User: A binder that covers a protein's greasy patches also takes water away from the polar groups between them, and it has to offer those groups new partners. How does a nanobody manage that on the lasso peptide biosynthesis PqqD family chaperone from Micromonospora ureilytica?

Target sequence: MTLSLRRDVVLNEVDDGLVLLDERTGRYWHLNGTAEQMLRELLAGHSPAETAHRLTAVPANDAPVDDEFRNRVTADVQAFVDGLVRAKLVTT

Starting nanobody: QVQLQESGGGLVQPGGSLRLSCAASGFTFSSYDMRWYRQAPGEEREFVAFINKWGNQINYADSVKGRFTISRDNGKNTLYLQMNSLKPEDTAVYFCVADGPFGEESWGQGTQVTVSS

Predicted starting complex, target first:
Amino acid sequence: MTLSLRRDVVLNEVDDGLVLLDERTGRYWHLNGTAEQMLRELLAGHSPAETAHRLTAVPANDAPVDDEFRNRVTADVQAFVDGLVRAKLVTT
Amino acid sequence: QVQLQESGGGLVQPGGSLRLSCAASGFTFSSYDMRWYRQAPGEEREFVAFINKWGNQINYADSVKGRFTISRDNGKNTLYLQMNSLKPEDTAVYFCVADGPFGEESWGQGTQVTVSS
Repeated sequence: MTLSLRRDVVLNEVDDGLVLLDERTGRYWHLNGTAEQMLRELLAGHSPAETAHRLTAVPANDAPVDDEFRNRVTADVQAFVDGLVRAKLVTT
Repeated sequence: QVQLQESGGGLVQPGGSLRLSCAASGFTFSSYDMRWYRQAPGEEREFVAFINKWGNQINYADSVKGRFTISRDNGKNTLYLQMNSLKPEDTAVYFCVADGPFGEESWGQGTQVTVSS
């Protein structure tokens, strides 16, 4: 899966995160930190599963990352992609 | 629809401890990144702590590192802030903040923490 911003959608880096601006409508979204991380990985060409592996590589503690956690994160990344498509911010 | 209710504030002596709670309802708590902010009288709101939705990324303001611990219990829809080694400069109203992925920001009403001898 290759994800890219729609033609009229601009990504701006600001002091406290990442903003998506739809220049057709003037709507904007200030992504939270998790959404920023997911979007950066997806725009770099990683699939939802690859994105999940990269975002779960940092241990919260010494606890091992199990398949259930990775599957939850993969589902969360896919839901984020679906939301971006639904909002007409990206193409796949 | 998002409802955030802080509790656990109060009056405490320097060097003391408090544990703040933030009860969340009206949204899927496990889908949101969470923050604590604070505001002293006459001051701007100040970032205190951050925890991502998965609990595997946590950040603190330099002024509270090593003294405060943010945590979350997604089974109880509750965010926590354990505050140890409290100082008078920690006196403030503490706010729970919920961040949805597309800029859905919600603030609680705040709970007062007063550190005084």

Reply: The structures and the changes in binding here are all computed, and none is confirmed by measurement. Numbering runs sequentially along each chain, without an antibody scheme.

The site combines helices, a strand and loops. Binder D33 in CDR1 hydrogen-bonds to target N32, G33 and T34. In CDR2, K53 and W54 meet the target's helices. CDR3 bonds through its backbone to target H30 and N32 and sets F102 against a hydrophobic patch. Each variant is compared with its parent, the best design so far.

User: What does Q57K in CDR2 do?

Reply: Computed binding goes up, and this variant becomes the parent. Glutamine hydrogen-bonds to target Q37, whereas lysine only grazes it, so the contacts do not explain the gain.

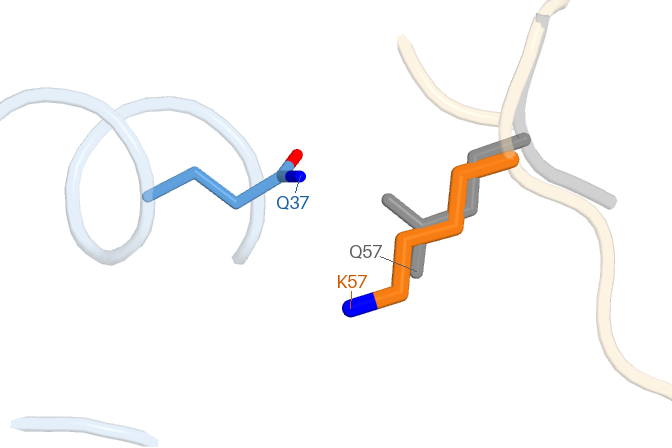
Q57K beside target Q37, with the old side chain gray, the new one orange and target residues blue. Each close-up shows one of several predicted models, with close polar atoms joined by dashes; the text follows the consensus of the predictions, so the two can differ.

User: What about G55L in CDR2 with D99S in CDR3?

Reply: The pair is expected to be a much weaker binder. Position 99 keeps its backbone bond to target N32. Glycine 55 skims target A60 and N61, but leucine finds no lasting contact, and neighbouring N56 loses its bond to the backbone of target V58. That hints at a disturbed CDR2, though this variant cannot separate the replacements.

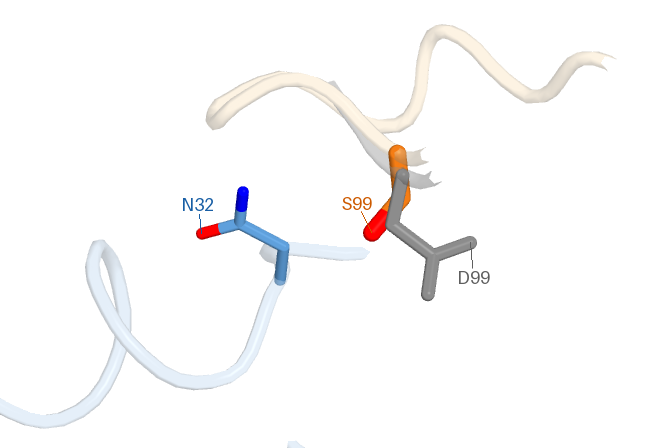
D99S near target N32.

User: And G55D with F102G?

Reply: This is far inferior by the score, with no reliable pose. Glycine removes the ring that lies against target W29, L31, F80 and L84, while aspartate adds bulk and charge to CDR2. Either could be responsible.

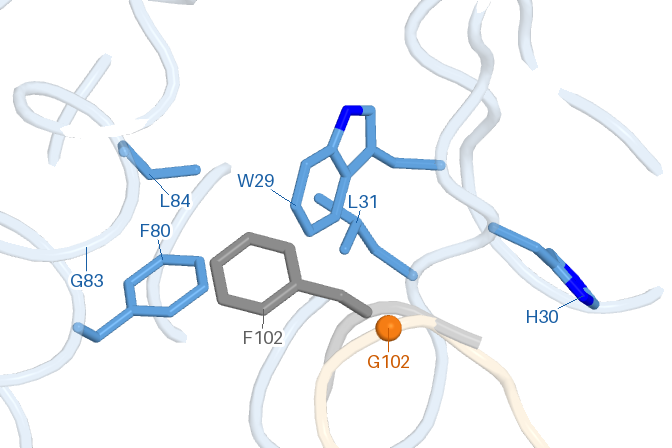
F102G with target W29, H30, L31, F80, G83 and L84.

User: How does D33L with G103E fare?

Reply: It is a much poorer predicted binder, and its placement is uncertain. Leucine cannot reproduce the aspartate's hydrogen bonds to target G33 and T34 at the start of a helix. Glutamate also replaces the glycine whose backbone pairs with target H30, so blame cannot be assigned.

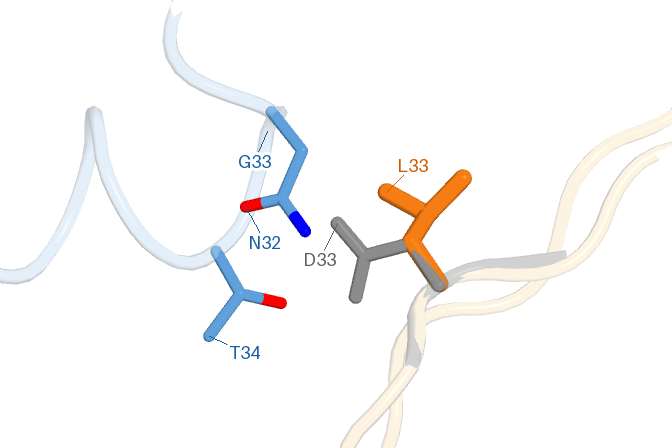
D33L near target N32, G33 and T34, with the variant laid onto the parent's pose.

User: What happens with N56Q in CDR2?

Reply: Computed binding falls sharply. Asparagine bonds to the backbone of target L55 and V58 and rests against A60. Glutamine gives up those contacts and lies against target F69. The amide is the same, so the extra methylene probably carries it out of position.

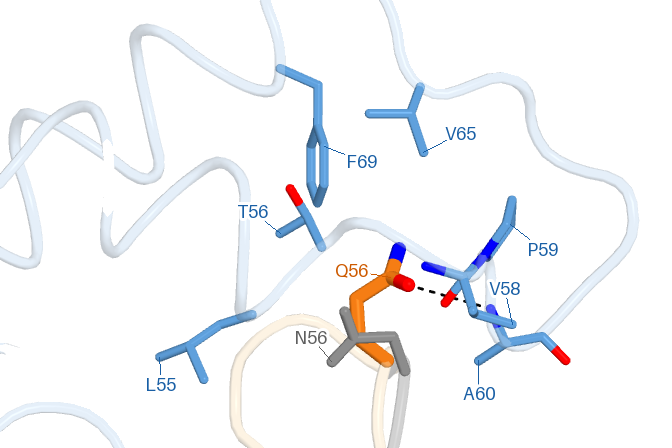
N56Q with target L55, V58, A60, F69 and nearby residues.

User: And N52Y, in the same loop?

Reply: It is predicted to diminish binding. Asparagine only brushes target T34 and Q37, while tyrosine presses against both and G33. However, binder K53 loses its salt bridge to target D76, W54 leaves target F69, and N56 loses its bond to target V58. The ring seems to make room by displacing its neighbours.

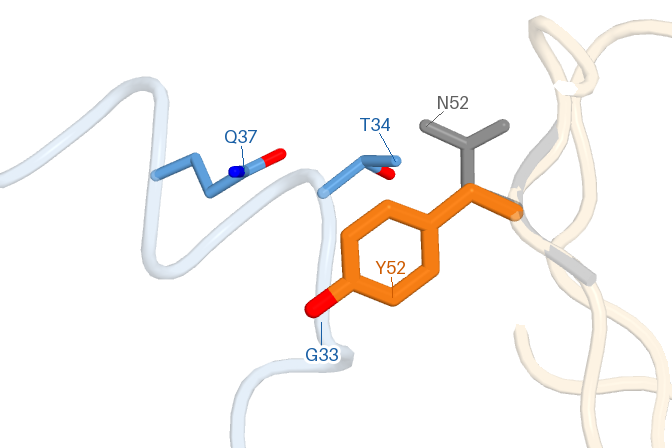
N52Y with target G33, T34 and Q37.

User: What comes of D99N with G103L in CDR3?

Reply: The variant is far inferior by the score and has no dependable pose. In the parent, these positions bond through their backbones to target N32 and H30, respectively. Leucine may restrict a conformation that glycine allows, but its effect is not isolated.

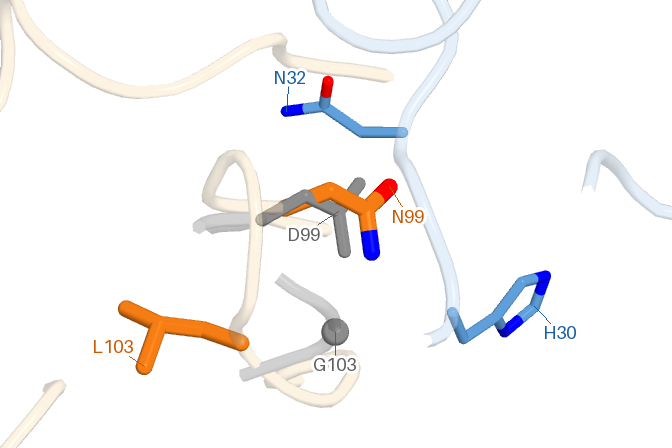
D99N and G103L with target H30 and N32.

User: How about D33H with W54N?

Reply: A much weaker binder is expected, again without a trustworthy pose. Tryptophan covers target T34, M38, L55, F69, V73 and D76 and hydrogen-bonds to D76, a surface too broad for asparagine. Histidine meanwhile removes the carboxylate facing target G33 and T34. Both losses could matter.

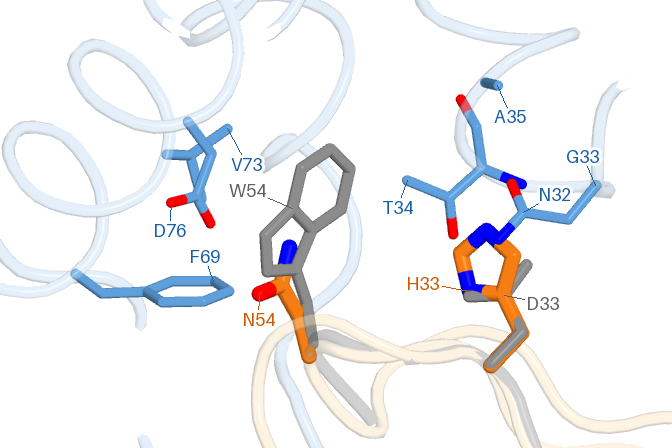
W54N and D33H near target N32, G33, T34, A35, F69, V73 and D76, with the variant laid onto the parent's pose.

User: What does G100S do in CDR3?

Reply: Computed binding drops steeply. Serine keeps glycine's backbone bond to target N32, and the contacts offer no explanation.

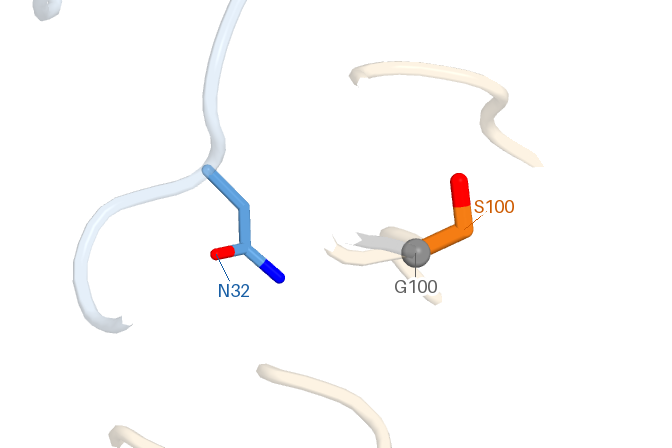
G100S beside target N32.

User: And F102Q?

Reply: It is a poorer predicted binder. Glutamine abandons the patch formed by target W29, L31, F80 and L84 and only skims H30. Binder P101 also loses its backbone bond to target N32. A flexible polar side chain probably cannot settle on this greasy surface as the ring does.

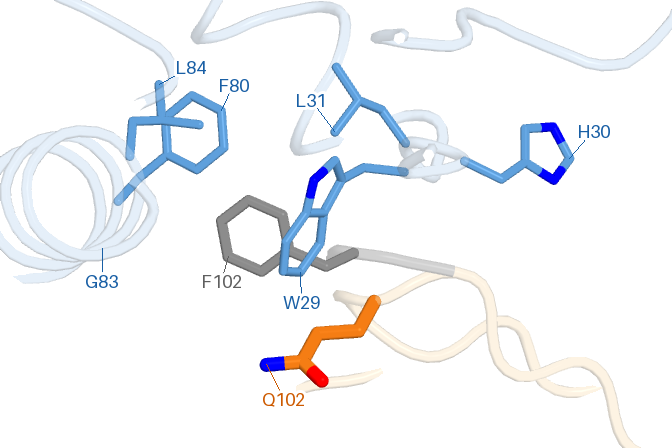
F102Q with target W29, H30, L31, F80, G83 and L84.

User: What about K57I?

Reply: It is predicted to diminish binding greatly. Lysine's light touch on target Q37 gives way to no lasting contact, a small change for so large an effect. This position may prefer a long polar side chain to a branched hydrophobic one.

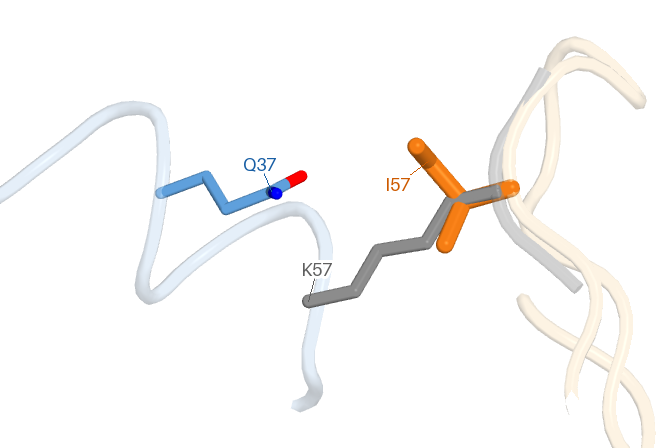
K57I beside target Q37.

User: How does F102Y compare?

Reply: It is inferior by the score. Tyrosine still meets target W29 and F80 but loses L31 and L84. Its hydroxyl may keep the ring from sitting as closely against those leucines.

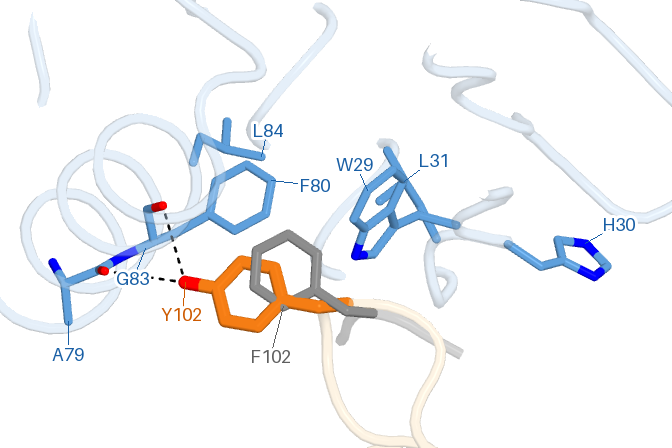
F102Y with target W29, H30, L31, A79, F80, G83 and L84.

User: What does D99S do on its own?

Reply: It is predicted to boost binding and joins Q57K in the parent. The backbone bond to target N32 persists. Binder N52 gains a hydrogen bond to target Q37, K57 settles against Q37 and D33 against target T34, although F102 loses target L31. The benefit therefore looks indirect. This also points to G55L as the liability in the earlier pair.

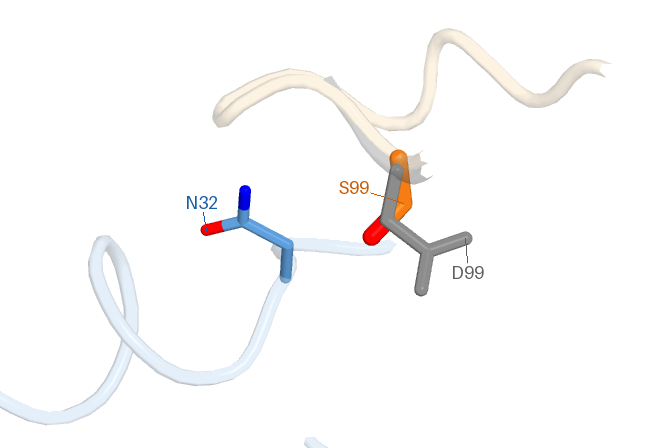
D99S beside target N32.

User: What about G100T with G103D?

Reply: Computed binding goes down. Threonine keeps the backbone bond to target N32, but aspartate loses glycine's bond to target H30. Binder E105 also comes close to target D16, bringing like charges together. Either change may contribute, and the replacements are not separated.

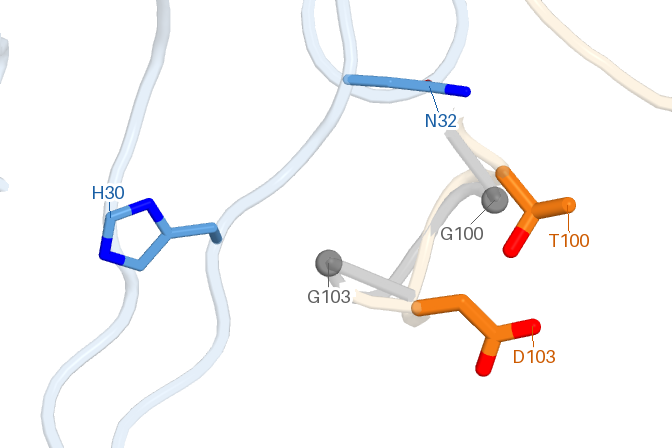
G103D and G100T with target H30 and N32.

User: And G103T alone?

Reply: This is a far poorer predicted binder. The backbone bond to target H30 goes, along with binder P101's bond to target N32 and the contacts of binder N52 and K57 with target Q37. A side chain here plausibly shifts CDR3 and unsettles the wider interface.

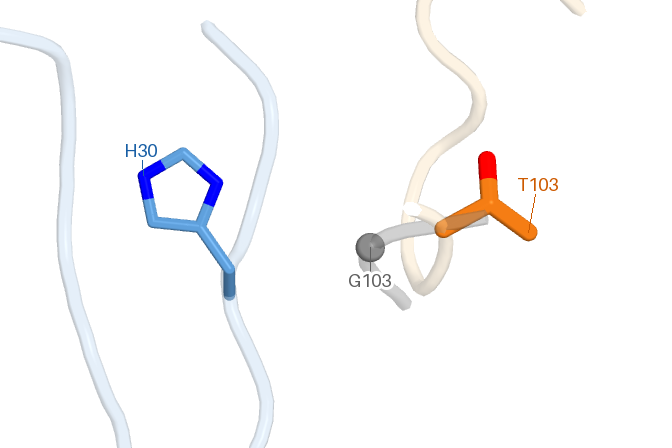
G103T beside target H30.

User: What happens with G55Y?

Reply: The variant is expected to bind much more weakly. Tyrosine only grazes target A60, and binder N56 loses its bond to target V58, as it does with leucine at 55. A new salt bridge between binder R35 and target D16 does not compensate. Glycine probably permits the turn that positions N56.

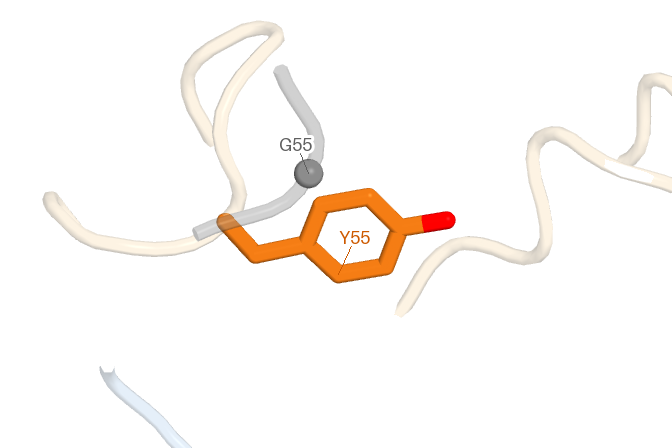
G55Y, with no target residue close enough to be drawn.

User: How does N56D fare?

Reply: It is far inferior by the score, and no pose is reliable. Aspartate matches asparagine in size but lacks its side-chain NH2, so it cannot donate hydrogen bonds to the backbone carbonyls of target L55 and V58. Taken with N56Q, this suggests that both reach and donor chemistry matter.

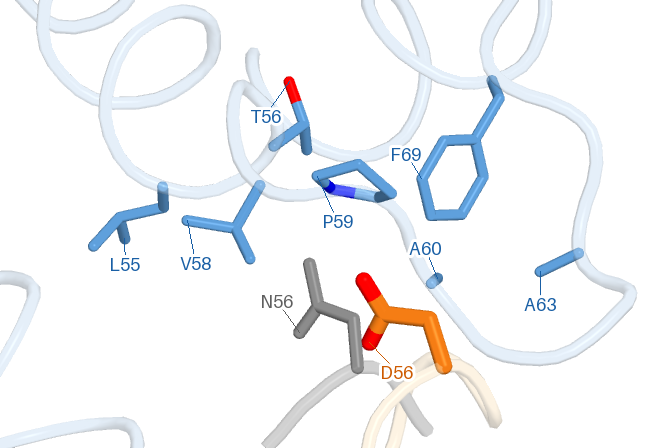
N56D with target L55, V58, A60, F69 and nearby residues.

User: And F50I in CDR2?

Reply: Computed binding is essentially unchanged, and the parent stays. Phenylalanine only brushes target G33, and isoleucine makes no steady contact. Binder D33's packing against target T34 and N52's bond to target Q37 lapse, so these may count for little.

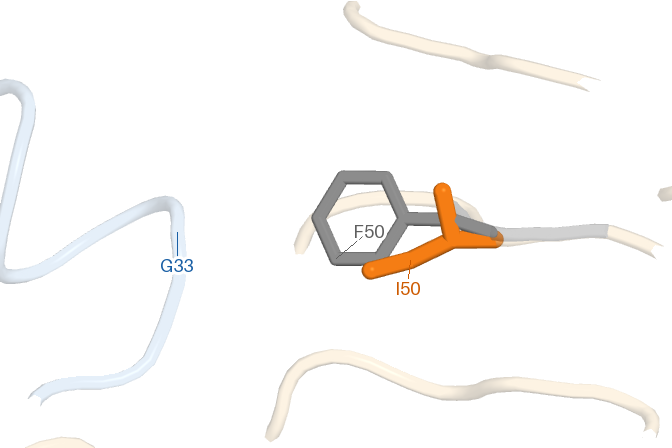
F50I beside target G33.

User: What about G100D with P101F in CDR3?

Reply: The pair is a better predicted binder and is carried forward. Both positions keep their backbone bonds to target N32. Proline packs only against target F80, whereas phenylalanine reaches T34, A35, M38, D76 and F80. Binder K53 gains packing against target D76 and F102 regains target L31, while G103 loses its bond to target H30. Filling the space between the helices is a plausible reason for the gain, but neither replacement is tested alone.

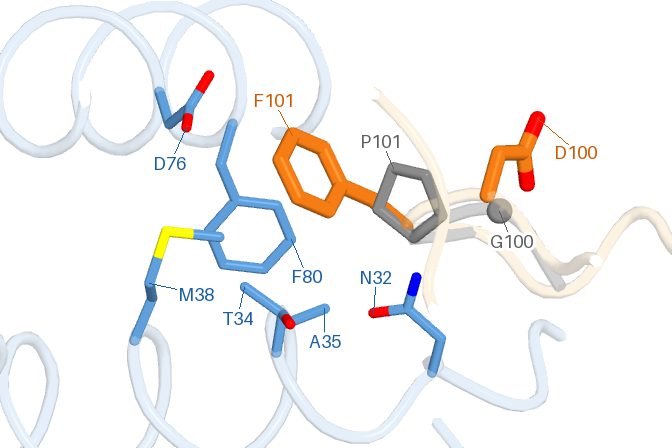
P101F and G100D with target N32, T34, A35, M38, D76 and F80.

User: Which design comes out best overall?

Reply: That last variant, which carries Q57K, D99S, G100D and P101F. It is expected to be a much stronger binder than the start, and its interface is modelled with confidence.

Final nanobody: QVQLQESGGGLVQPGGSLRLSCAASGFTFSSYDMRWYRQAPGEEREFVAFINKWGNKINYADSVKGRFTISRDNGKNTLYLQMNSLKPEDTAVYFCVASDFFGEESWGQGTQVTVSS

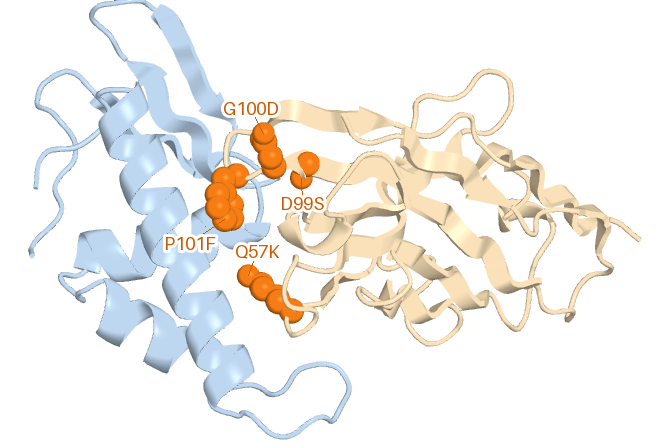
The final complex, with the target pale blue, the binder pale orange and the side chains that differ from the start as orange spheres.

User: So what does this target want from a binder?

Reply: The predictions favor aromatic rings on its hydrophobic surfaces: binder W54 against target M38, L55, F69 and V73, F101 against A35, M38 and F80, and F102 against W29, L31, F80 and L84. The evidence is most direct at 102, where both glutamine and tyrosine fall short. W54 and F101 are judged only through paired replacements.

Around those rings, the predictions favor closely matched polar partners. Binder N56 supplies a short hydrogen-bond donor to the target's backbone, and the backbone of binder 99 to 101 holds target N32. D33 caps the helix at target G33 and T34, and K53 pairs with target D76, though neither is varied alone. Lysine is preferred at binder 57, serine at 99, and compact asparagine over tyrosine at 52, while 50 tolerates isoleucine.

They disfavor replacing glycine at binder 55 or 103, lengthening or charging N56, and adding polarity at 102. Serine at 100 also fares badly, although aspartate is accepted there alongside F101. Added bulk appears useful only where it leaves the neighbouring contacts largely intact.